The target is the DUF7907 domain-containing protein from Penicillium, possibly a single domain of it.

Target sequence: MKFFATVALLATAVAAAPSPKLFNLKTSGASNSSHNDLYLSVGHGLVSDPLNNEAIFSGAPASRAAVFSFVNGTIVLDTETKAPWALDLINVGGVRKERAQISINPTRGSKGFSVGRHGVEGPSETWDGWLWCPADMEAGQLFPNLHFLSKTVQEPAVPAGCDRIQLNAVPKSSA

Starting minibinder: MITEEKIKEAKEIVLKEYREAEKNGVPLENGALLGASEEQFEKAQDVRLDAQKKALKFLYAEE

Computed backbone of the complex, before any changes:
């Protein structure tokens, strides 16, 4: 009587436009046009965390960019193996700008991704949009990285240096 | 079953491969790749991905 179990947000798989079976992730909708039409790639493995890779915008063309598939709310890198190489949102909490990565650690890999009219969307409870962020050279980053806005922190502005973007699932053979 | 100890061993597999590659003149750390050519970047990336594939084979091998 005292609790409404039916208030549970079913993260329903919204009936979105079908995603292609294999796809690249391409930026759009940035206010700075040089941040559009960039393909997400697998960056360097971290020496301090060797099962995780940066998710980067290296300037690679579609033919060399990462190829993904969508599996039950997870975005998985298409490789020769069946092991999970998954897009993973690092959510440490308490900060607005959070980092994405591509992880082969079986304890990682974010769930709750969806593909809709505005591209790929992250888990509705924690994700408030994608960011292109410049390379942090002092941290040893060589390329701009994929970040996201955390819903757990209310800041009205895009973090300094970053640009708000959309990520579109583009068929692997698309020009 | 994939345990925390197995994950730790998988990380060591990757790190061993990284150290071996650096001994053979393939810089893998980001600081060492500053100013590297596209070919050097691609070689470094190939080494990293191959090391990670070895770690995955270890993690999912039958016991």
């Amino acid at each position: 009587m005292k609790f409404f179990a039916t208030v549970a947000l079913l993260a329903t798989a919204v009936a979105a436009a079908p995603s292609p079976k294999l796809f690249n992730l391409k930026t759009s909708g940035a206010s700075n046009s040089s941040h559009n039409d960039l393909y997400l790639s697998v960056g360097h493995g971290l020496v301090s965390d060797p099962l995780n890779n940066e998710a980067i915008f290296s300037g690679a063309p579609a033919s060399r960019a990462a190829v993904f598939s969508f599996v039950n709310g997870t975005i998985v890198l298409d490789t020769e193996t069946k092991a999970p190489w998954a897009l993973d949102l690092i959510n440490v909490g308490g900060v607005r700008k959070e980092r994405a990565q591509i992880s082969i650690n079986p304890t990682r890999g974010s769930k709750g991704f969806s593909v809709g009219r505005h591209g790929v969307e992250g888990p509705s409870e924690t994700w408030d949009g994608w960011l292109w962020c410049p390379a942090d050279m002092e941290a040893g980053q060589l390329f701009p990285n994929l970040h996201f806005l955390s819903k757990t922190v209310q800041e009205p502005a895009v973090p300094a240096g970053c640009d708000r973007i959309q990520l579109n699932a583009v068929p692997k053979s698309s020009a | 079953m994939i345990t925390e100890e197995k994950i730790k061993e998988a990380k060591e597999i990757v790190l061993k491969e990284y150290r071996e590659a650096e001994k053979n003149g393939v810089p893998l750390e980001n600081g060492a790749l500053l100013g590297a050519s596209e070919e050097q970047f691609e070689k470094a990336q190939d080494v990293r991905l191959d090391a990670q594939k070895k770690a995955l084979k270890f993690l999912y091998a039958e016991e």

All the structures here, and every gain, loss or draw, were computed rather than measured.

## Step 1: Y18L

The verdict on Y18L, in the binder's first helix, was a large predicted gain in binding. Tyr18 had only grazed the target's Gly45 and Pro50, whereas leucine settled against Val47. Binder Arg48 also traded a hydrogen bond to target His44 for one to the Leu46 backbone. A compact aliphatic side chain probably fitted this loop better than the ring. Y18L was carried forward in the new incumbent.

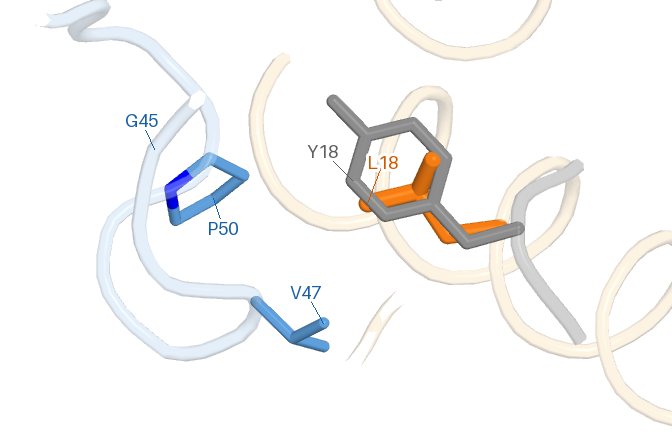
Y18L beside target Gly45, Val47 and Pro50, with the old side chain gray, the new one orange and target residues blue. In every panel, a dashed line is a polar contact in that particular model; a bond that most other predictions lack is treated as absent in the text.

## Step 2: Q52M

When Q52M was modeled in the third helix, the complex was strongly destabilized. Gln52 had hydrogen-bonded to the target's Pro50 backbone and Asn53 while lying against Trp85 and Ile104. The variant could not be placed reliably, so its contacts are unknown, but methionine cannot replace an amide's hydrogen bonds.

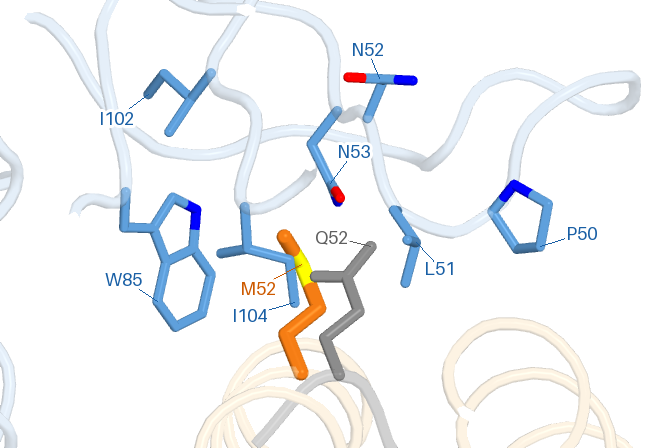
Q52M among target residues including Pro50, Asn53, Trp85 and Ile104.

## Step 3: L15H

With L15H, in the first helix, predicted binding went down sharply. Leu15 had covered both Val47 and Pro50 of the target; histidine kept only Pro50, and binder Leu18 and Glu29 lost Val47 too. The polar ring seemed to unsettle a whole hydrophobic cluster.

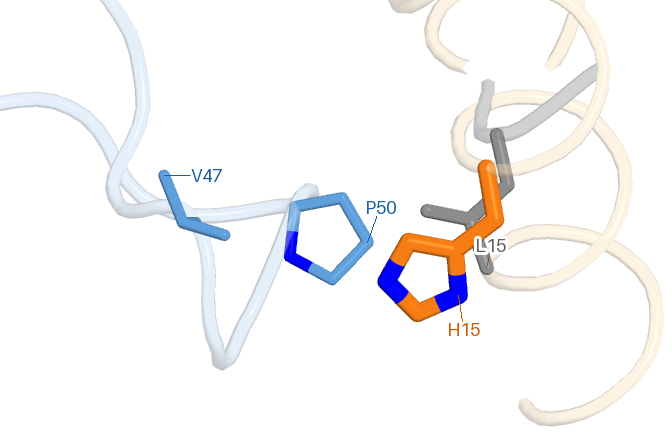
L15H with target Val47 and Pro50.

## Step 4: A44K

The expected effect of A44K, in the third helix, was weaker binding. Lysine rested against target His44, which alanine had scarcely reached, but binder Leu33 lost its contact with that histidine and Leu28 its backbone hydrogen bond to it. The longer side chain may have crowded out more useful neighbors.

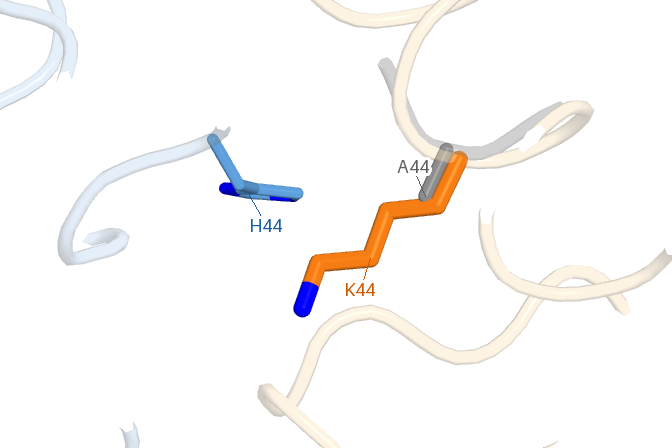
A44K next to target His44.

## Step 5: V14A

V14A, in the first helix, was judged strongly destabilizing in the prediction. Alanine still touched target Pro50, as valine had, but presumably covered less of the ring. Binder Leu28 lost its backbone bond to target His44, and a new salt bridge from binder Lys11 to target Asp49 did not compensate.

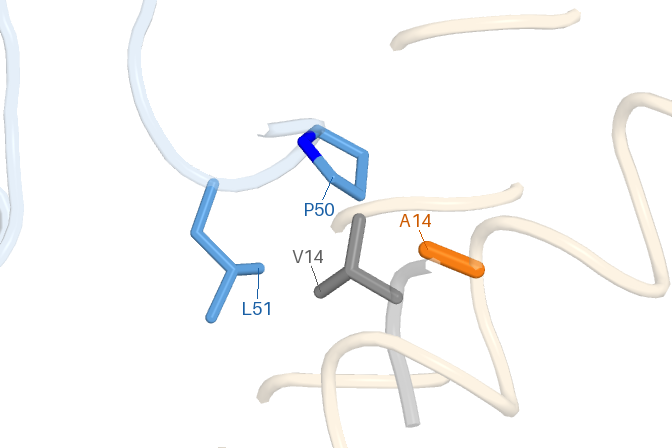
V14A with target Pro50 and Leu51.

## Step 6: L28Y

Modeling L28Y, in the loop after the first helix, left the complex about as stable as before. The backbone hydrogen bond from this position to target His44 gave way to tyrosine contact with target Val47, which binder Leu18 lost. Gains and losses apparently canceled, and the incumbent stayed.

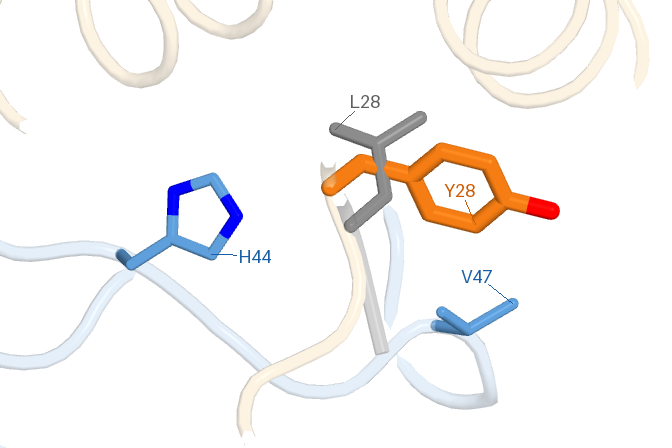
L28Y near target His44 and Val47.

## Step 7: L49W

For L49W, in the third helix, computed binding went down. Tryptophan lay against the target's Val42 and Trp85, which leucine had only brushed in the incumbent. However, binder Lys53, a turn away, lost its salt bridge to target Glu80, so the extra bulk may have cost more than it bought.

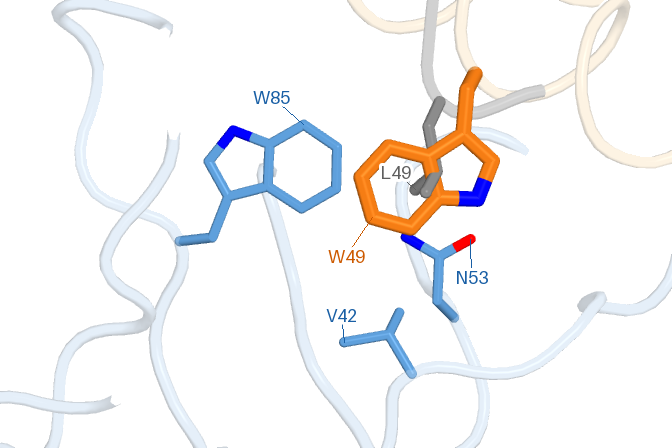
L49W with target Val42, Asn53 and Trp85.

## Step 8: Q52W

Q52W was predicted to make binding much weaker. As with methionine, no trustworthy arrangement of the complex emerged. An indole is probably too large for this site, and unable to reproduce glutamine's bonds to the target's Pro50 backbone and Asn53.

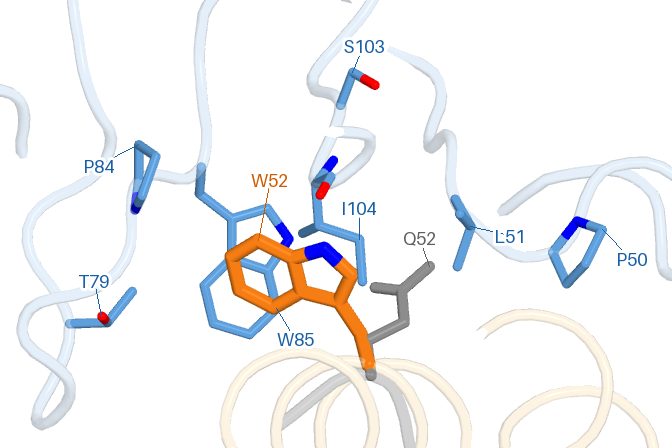
Q52W laid onto the earlier design's pose, near target residues including Pro50, Trp85 and Ile104.

## Step 9: L18K

The computed verdict on L18K was a severe loss of stability. Leucine's contact with target Val47 vanished, lysine found no lasting partner, and binder Leu15 and Glu29 also came away from Val47. Taken with the original tyrosine, this suggested that the position needed both modest size and nonpolar character.

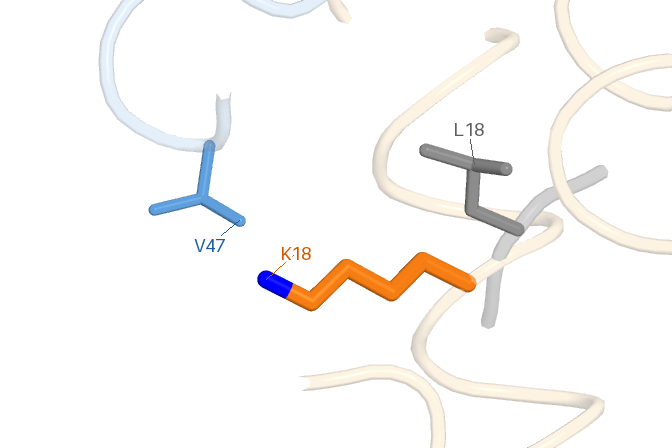
L18K beside target Val47.

## Step 10: L28Q

When L28Q was modeled, the complex was stabilized. Glutamine kept leucine's backbone hydrogen bond to target His44 and added no contact of its own, although binder Leu33 picked up target Leu142. These small shifts do not clearly explain the gain. The incumbent now carried Y18L and L28Q.

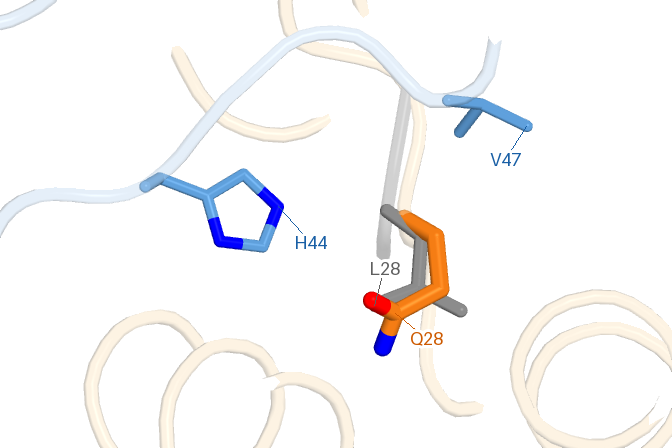
L28Q near target His44 and Val47.

## Step 11: Q52M

With Q52M made on the new incumbent, predicted binding again fell steeply. Gln52 still bonded to the target's Pro50 backbone and Asn53, and the methionine variant again could not be positioned with confidence. Hydrophobicity alone seemed insufficient here, even beside target Trp85 and Ile104.

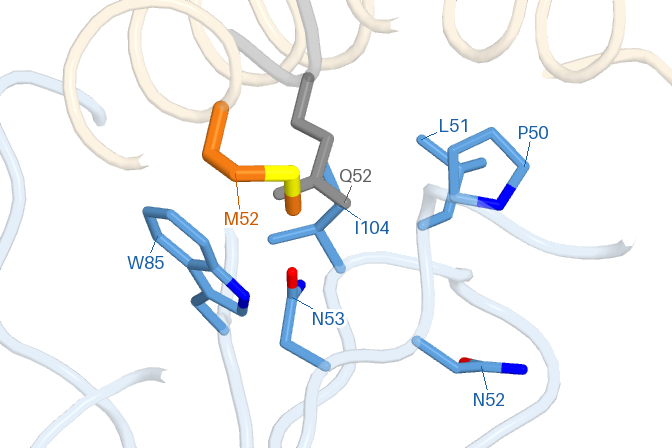
Q52M with target Pro50, Leu51, Asn52, Asn53, Trp85 and Ile104.

## Step 12: A10F

The likely effect of A10F, in the first helix, was weaker predicted binding. Alanine had just skimmed target Leu51, while phenylalanine reached Leu51, Ile104 and Pro106. Nothing was lost elsewhere, so the contacts leave the decline unexplained.

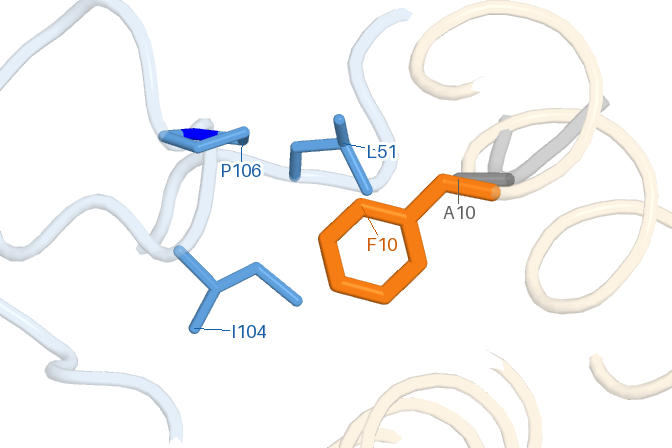
A10F facing target Leu51, Ile104 and Pro106.

## Step 13: R48L

R48L, in the third helix, came out as strongly destabilizing for the modeled complex. Arg48 had hydrogen-bonded to the target backbone at Gly45, Leu46, Asp49 and Asn52, and also to Asn53. Leucine kept only the contact with target His44. A guanidinium group can donate to several carbonyls at once, and probably held this loop in a way no hydrocarbon could.

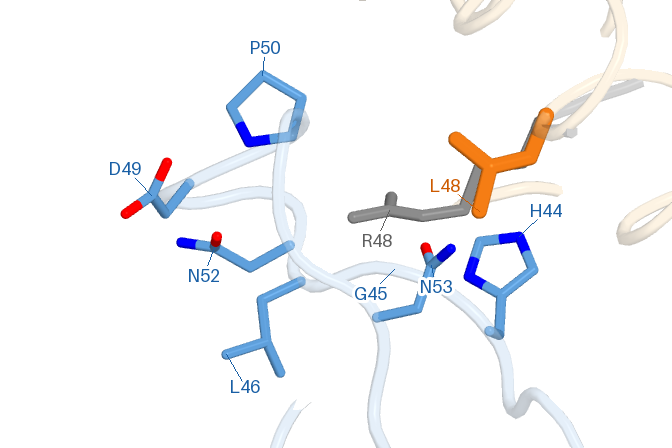
R48L against target His44, Gly45, Leu46, Asp49, Pro50, Asn52 and Asn53.

## Step 14: L49I

Once L49I was modeled, the complex was essentially unaffected. Leucine touched target Trp85 in this incumbent, and isoleucine did the same. Unlike tryptophan, it added no bulk, which may be why it was tolerated. Leu49 was retained.

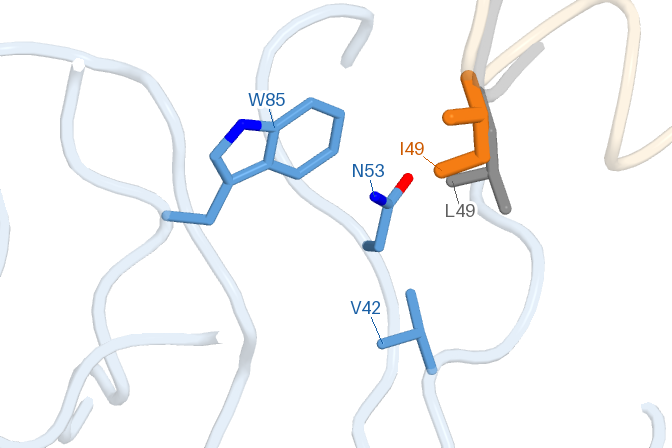
L49I with target Val42, Asn53 and Trp85.

## Step 15: L15E

With L15E, expected binding dropped a long way. Like histidine, glutamate kept target Pro50 but lost Val47, as did binder Leu18. Binder Arg48 also lost its bonds to the target's Gly45 and Leu46 backbone, suggesting that the hydrophobic cluster supported the polar network next door.

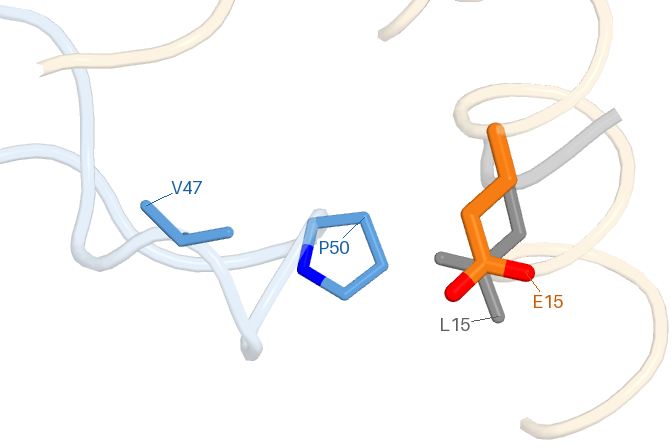
L15E with target Val47 and Pro50.

## Step 16: Q28T

The predicted effect of Q28T was weaker binding. The backbone hydrogen bond to target His44 disappeared, and threonine hardly reached His44 or Val47. Its short, beta-branched side chain may have altered the binder loop without supplying the compensating contact that tyrosine had.

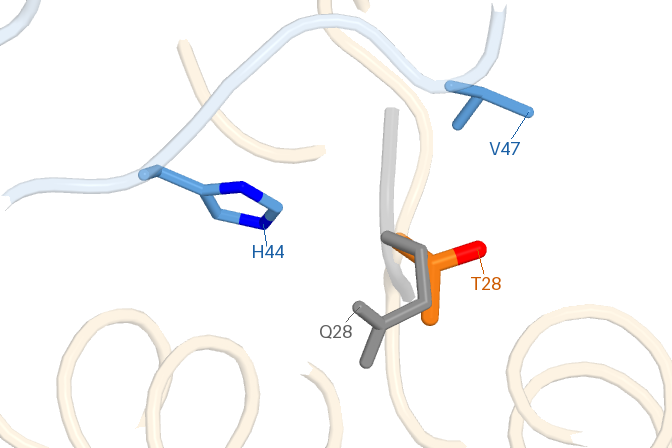
Q28T near target His44 and Val47.

## The resulting design

The best design carried Y18L and L28Q, with a confidently modeled interface and far better predicted binding than the start.

Final sequence: MITEEKIKEAKEIVLKELREAEKNGVPQENGALLGASEEQFEKAQDVRLDAQKKALKFLYAEE

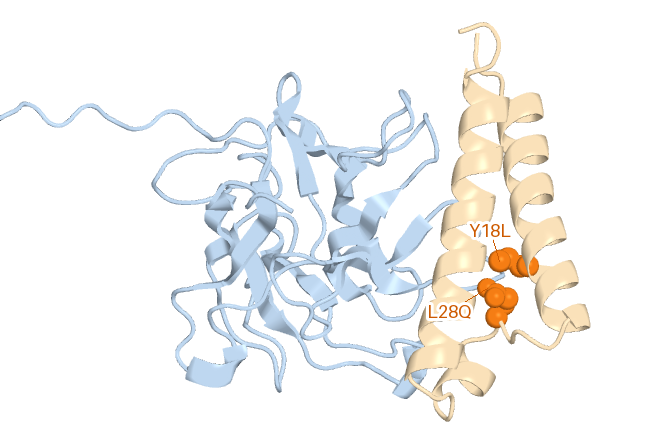
The final complex, target pale blue and binder pale orange, with the substituted side chains as orange spheres.

## What the target wants

The predictions favor a binder that grips the target segment from His44 to Asn53 in complementary ways. Target Val47 and Pro50 want aliphatic cover from binder Val14, Leu15 and Leu18, while the loop backbone and Asn53 want hydrogen bonds from binder Arg48 and Gln52. At binder position 28, glutamine did best, with the backbone bond to target His44 intact; at 49, leucine or isoleucine sufficed against target Trp85.

The models also placed binder Phe41 against target Leu142 and Phe143, and binder Leu56 against target Trp85 and Ile104, with salt bridges from binder Glu42 and Lys53 to target Arg64 and Glu80. These binder positions were never varied.

On the binder, the predictions argue against polar or charged residues at 15 and 18, shrinking Val14, and hydrophobic replacements at 48 and 52. They also discourage added bulk at 10, 44 and 49, where larger side chains touched more of the target yet fared worse.